How does a binder grip a site made largely of exposed nonpolar side chains and bare loop backbone? This face of bacterial thioredoxin poses that problem, with a tryptophan, a methionine, prolines and glycines surrounding its active site.

The target sequence: MAENSATVAVTDDSFNQDVLSSSTPVLVDFWATWCGPCKMVAPVLEEIASEKAGDLKVAKIDVDANPATARDFQVVSIPTLILFKDGQPVKRIVGAKGKAALLREIADDLG

The starting design, an 80-residue minibinder: SEAARIARDREIFPEKFMALTERYMERLLAAEEHKDILEEFLREMIALARKYRIRQQTDEVLESHAEFVLDLVLEEKARR

Nothing here is measured: the structures are predicted, and each effect on binding is a computational judgment of the modelled interface. Each trial mutates the best binder so far, called the template, and is compared with it.

What happens with Q57M and L72M? Binder loop residue Q57 lies against target W34 and P37 and hydrogen-bonds to the I78 backbone, while L72 in helix 3 grazes target M40. The pair outperforms the start in silico and becomes the template. M57 keeps the packing without the hydrogen bond, and M72 settles against M40. Added nonpolar contact probably helps, though neither mutation can be credited alone.

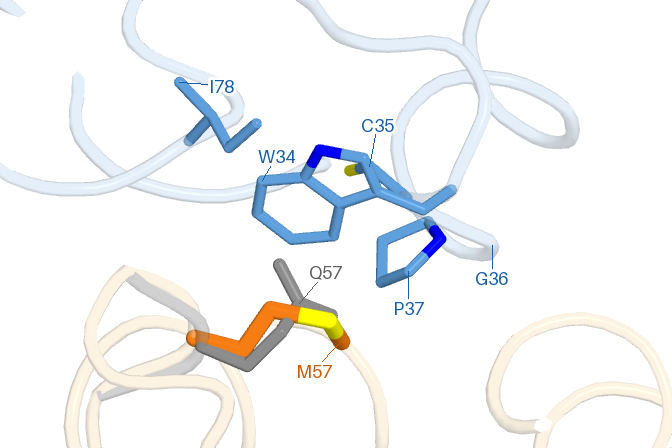
Q57M beside target W34, C35, G36, P37 and I78, with the old side chain gray, the new one orange and target residues blue. Dashes in these pictures mark polar contacts in a single prediction; the text follows the consensus of the predictions, so the two can differ.

How does M18Y fare in helix 1, where the methionine rests on target G36 and M40? It underperforms the template in silico. The tyrosine keeps M40 but trades G36 for K39, suggesting that a rigid ring follows this surface less well than a flexible chain.

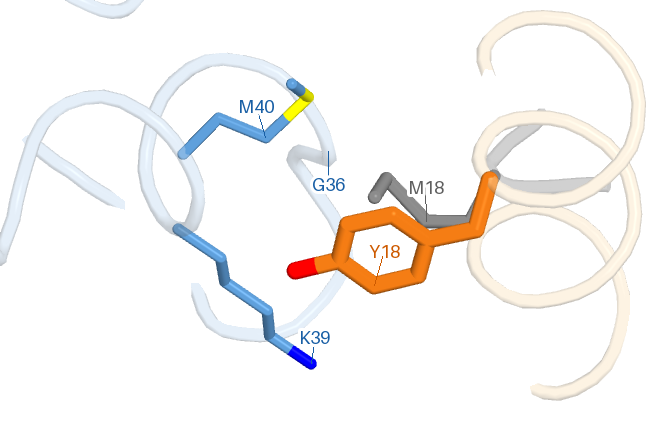
M18Y beside target G36, K39 and M40.

What about H65W with M72L? In helix 3, H65 covers target P37 and M40, and M72 also meets M40. This variant underperforms in silico. W65 adds target A96, but L72 only brushes M40, and binder F17, T21 and F68 lose contacts. The larger ring may push its neighbors away.

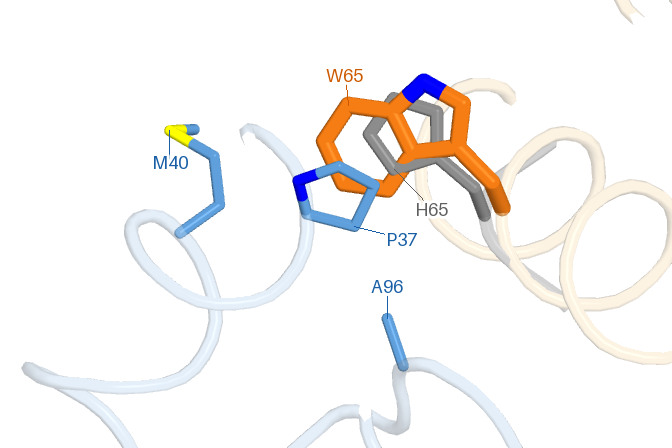
H65W with target P37, M40 and A96.

Do A31S in a loop and D71E in helix 3 matter, when neither original residue steadily touches the target? Together they underperform by a wide margin in silico, and the binder can no longer be placed reliably. The contacts do not explain why.

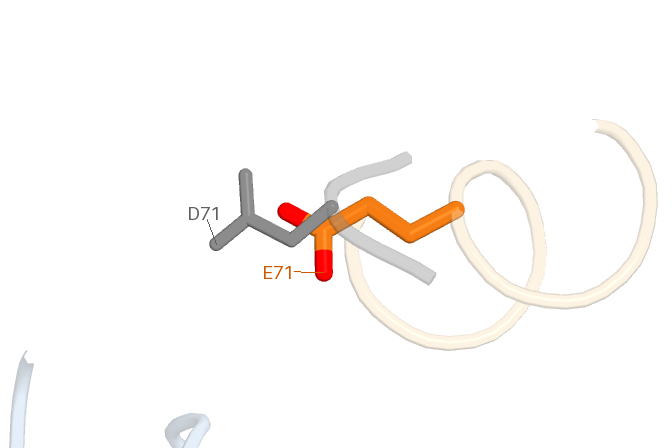
D71E, with no target residue near enough to draw.

What follows from M57F and S64A? M57 lies on target W34 and P37, while binder S64 meets target G95 and hydrogen-bonds to the A96 backbone. The result roughly matches the template in silico and is not kept. F57 adds target C35, and A64 retains G95 without the bond. Either that bond is dispensable or the ring makes up for it.

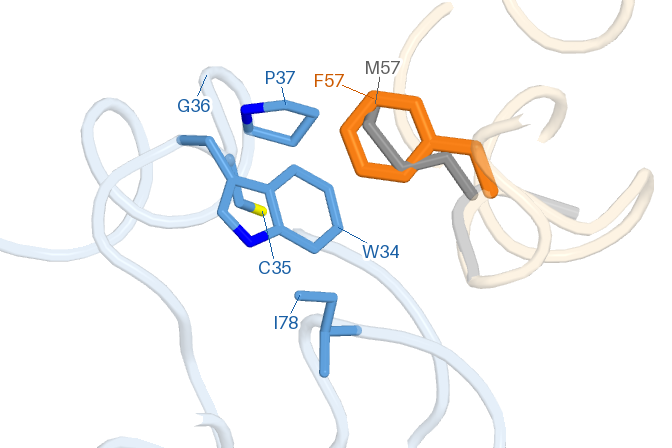
M57F among target W34, C35, G36, P37 and I78.

How do F13L and H65R compare, given that F13 skims target W34 and H65 covers target P37 and M40? In silico they underperform severely, leaving no dependable bound arrangement. A charge on that nonpolar patch is a plausible cause, but F13L may contribute.

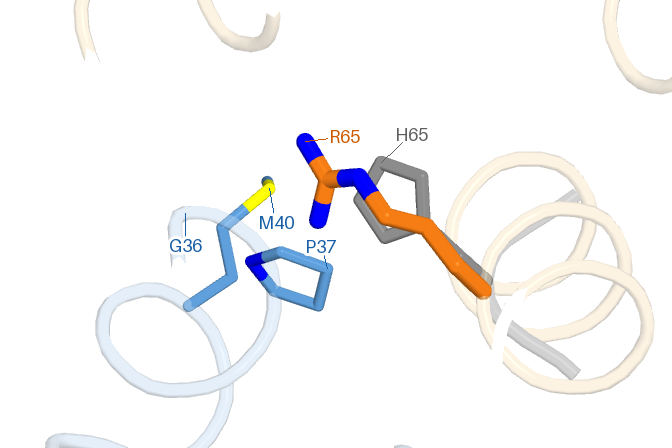
H65R near target G36, P37 and M40.

What do T21I and S64T do? T21 touches target M40, and S64 engages target G95 and the A96 backbone. The pair greatly underperforms in silico. I21 still meets M40, but T64 shifts its hydrogen bond to the target's V94 backbone and adds K97, while binder M18 leaves target G36. Extra bulk at either position may displace the helices.

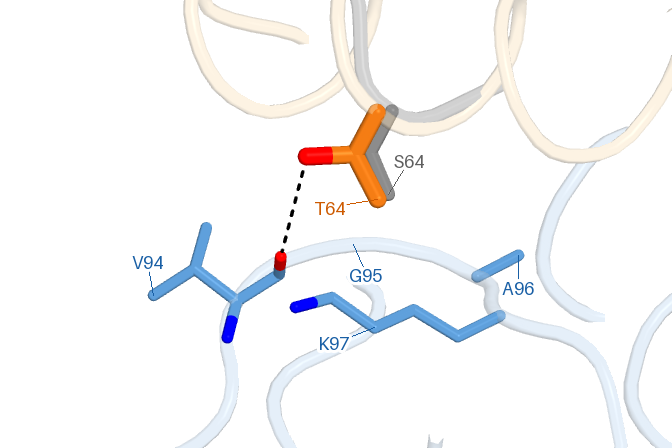
S64T along target V94, G95, A96 and K97.

What comes of R10D with M57R? R10 leans on target W34 and forms a salt bridge with target D64, and M57 covers W34 and P37. This design underperforms heavily in silico. D10 puts like charges together, R57 finds no steady partner, and binder Q56 loses its backbone hydrogen bond to target I78. Repulsion and a dislodged loop probably both count.

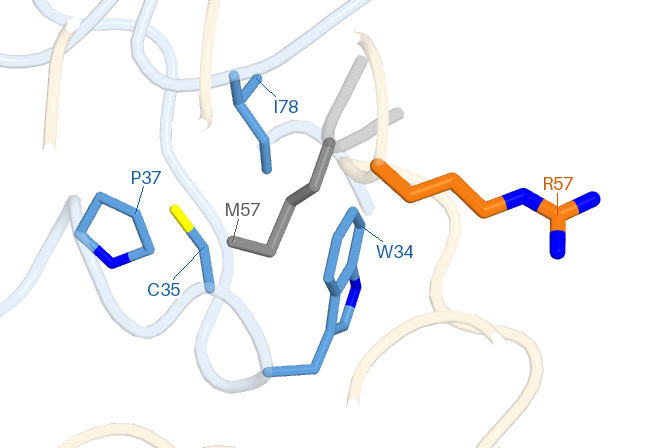
M57R with target W34, C35, P37 and I78.

And E60D with V61L, where helix 3 meets target V94 and I78 respectively? The template far outperforms them in silico. D60 loses V94, and although L61 spreads across target S77, I78, P79 and G95, binder T58 and S64 lose their contacts. Leucine may wedge the surfaces apart.

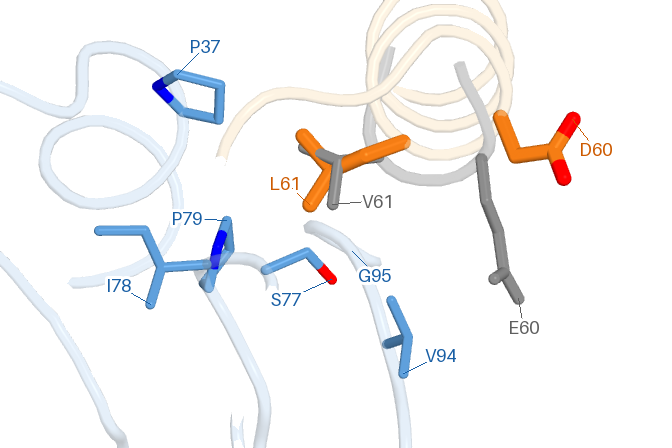
V61L and E60D near target P37, S77, I78, P79, V94 and G95.

How does the template take T21L and V61I, with T21 sitting on target M40 and V61 on target I78? The variant underperforms sharply in silico. L21 keeps M40 and I61 adds target S77, P79 and V94, yet binder M18 and T58 lose their packing. The larger side chains seem to fit at their neighbors' expense.

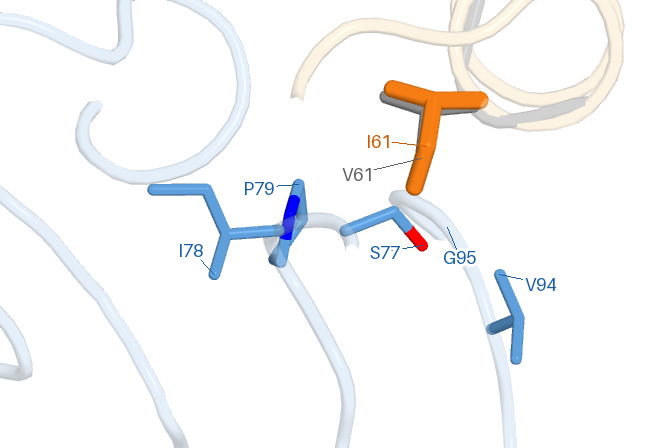
V61I facing target S77, I78, P79, V94 and G95.

What does P14G do in helix 1, where the proline presses on target W34? It outperforms the template in silico and is carried forward. Glycine hardly reaches W34, but binder F13 now packs there, while Q56 gains packing on target I78 and M57 on target C35. Removing the proline ring apparently lets the surrounding residues close in.

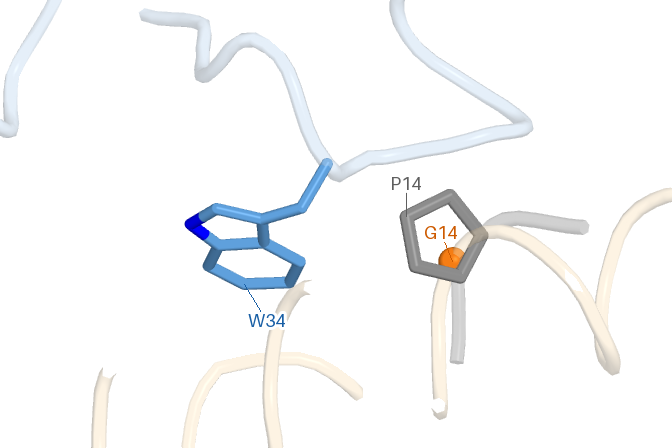
P14G next to target W34.

Does F13Y change anything, now that F13 lies against target W34? It performs on a par with the template in silico, so F13 stays. Tyrosine makes the same contact, suggesting that the ring does the work.

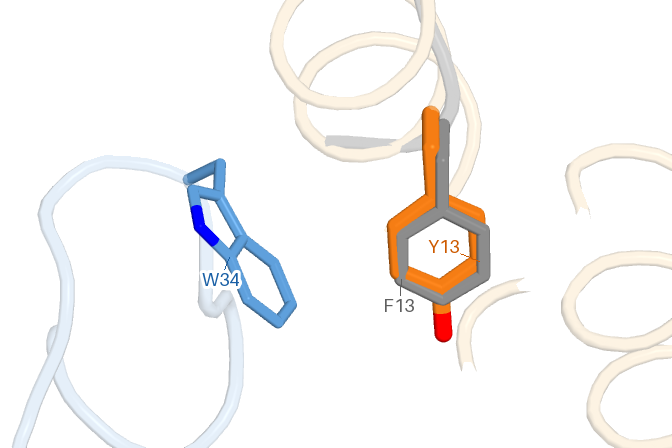
F13Y next to target W34.

What of E60L, where the glutamate rests on target V94? The two designs come out about level in silico, and E60 remains. Leucine also reaches V94, so the position probably depends more on carbon chain than on charge.

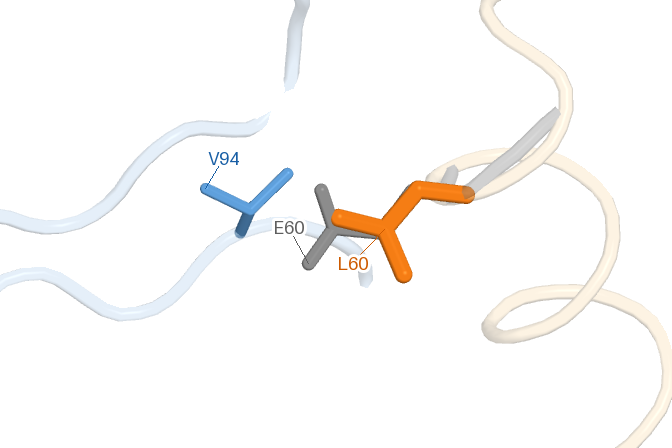
E60L beside target V94.

Where do M57E and E60G lead? M57 now spans target W34, C35, P37 and I78, and E60 touches target V94. In silico the pair underperforms by a large margin. Neither replacement holds a steady contact, Q56 loses its backbone bond to I78, and T58 leaves target S77. As with arginine, the cost of burying a charge at position 57 may unseat the loop.

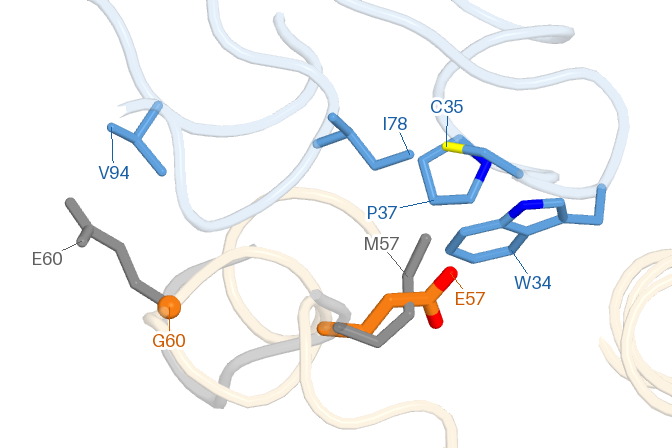
M57E and E60G with target W34, C35, P37, I78 and V94.

What is the effect of G14V with F68V? G14 scarcely meets target W34, whereas F68 in helix 3 nestles among target M40, V41, V44, A96, K97 and G98. The combination underperforms in silico. V68 retains only A96 and K97, V14 takes F13's place on W34, and binder M18 and T21 leave M40. An underfilled hollow and renewed crowding at W34 could each be responsible.

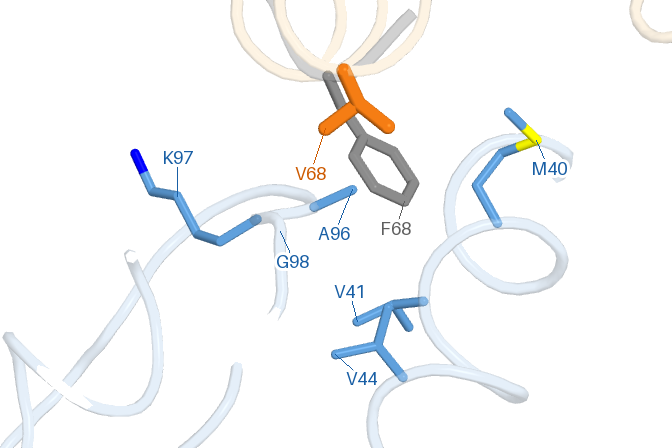
F68V among target M40, V41, V44, A96, K97 and G98.

How about F13T and S64L, replacing a ring on target W34 and a serine on target G95 and A96? They underperform steeply in silico. T13 only grazes W34, and L64 keeps G95 without the hydrogen bond. Binder M18 gains target K39, but Q56, T58 and E60 lose packing. Leucine is probably too large so near the target backbone, and the missing ring may add to the cost.

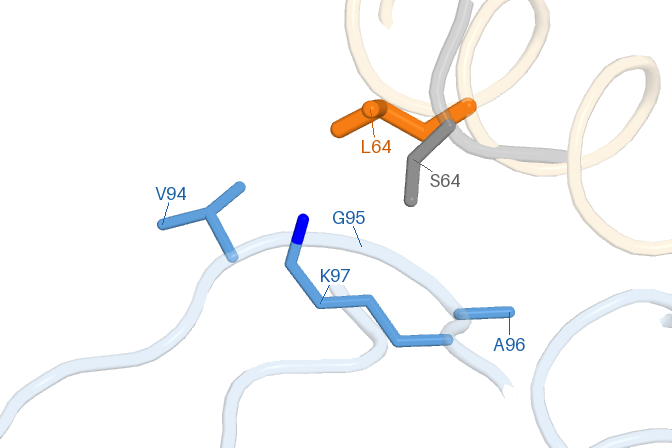
S64L along target V94, G95, A96 and K97.

What results from F13Q and M18L, where F13 covers target W34 and M18 touches target G36 and M40? The design greatly underperforms in silico. L18 keeps those partners and adds target K39, which also forms a salt bridge with binder E11. However, Q13 hardly reaches W34 and Q56 loses its packing on target I78, losses that seem to outweigh the gains.

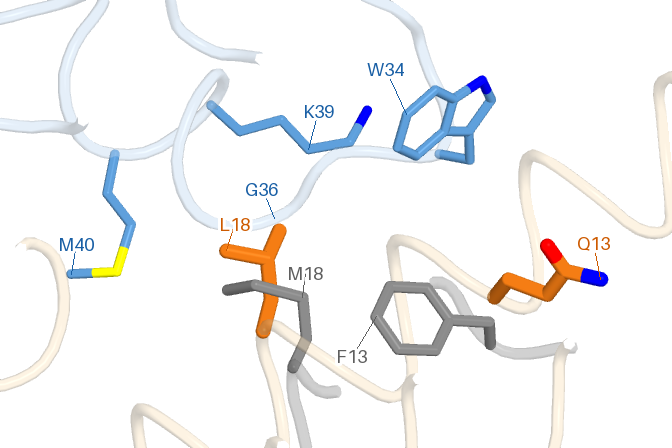
M18L and F13Q near target W34, G36, K39 and M40.

Which design is best overall? The one carrying P14G, Q57M and L72M, which far outperforms the start in silico and has a confidently predicted interface.

Its sequence: SEAARIARDREIFGEKFMALTERYMERLLAAEEHKDILEEFLREMIALARKYRIRQMTDEVLESHAEFVLDMVLEEKARR

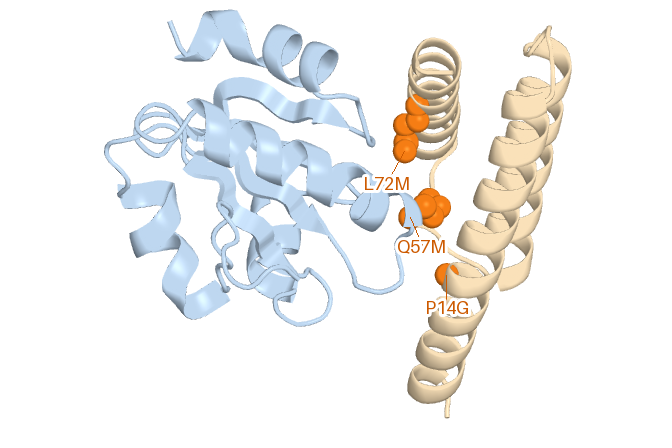
The final complex, with the target pale blue, the binder pale orange and side chains that differ from the start as orange spheres.

What, then, does this target want from a binder? The predictions favor close nonpolar cover over target W34, P37 and M40. Around W34, that means an aromatic ring at binder position 13, glycine at 14 and an uncharged, hydrophobic residue such as methionine at 57. Nearby, binder R10 pairs with target D64, and binder Q56 bonds backbone to backbone with target I78. Binder F17, M18, T21, H65 and M72 cover the P37 and M40 patch, and the large F68 ring fills the hollow beside it.

Along the target's loops, the predictions favor modest size: valine at binder position 61, serine or alanine at 64, and enough reach at 60, from glutamate or leucine, to touch target V94. They disfavor charge at 57, an acid at 10, arginine or tryptophan at 65, and added bulk at 18, 21, 61 or 64, although most of these warnings rest on paired mutations. In these models, a side chain's extra contacts seldom pay when its neighbors lose theirs.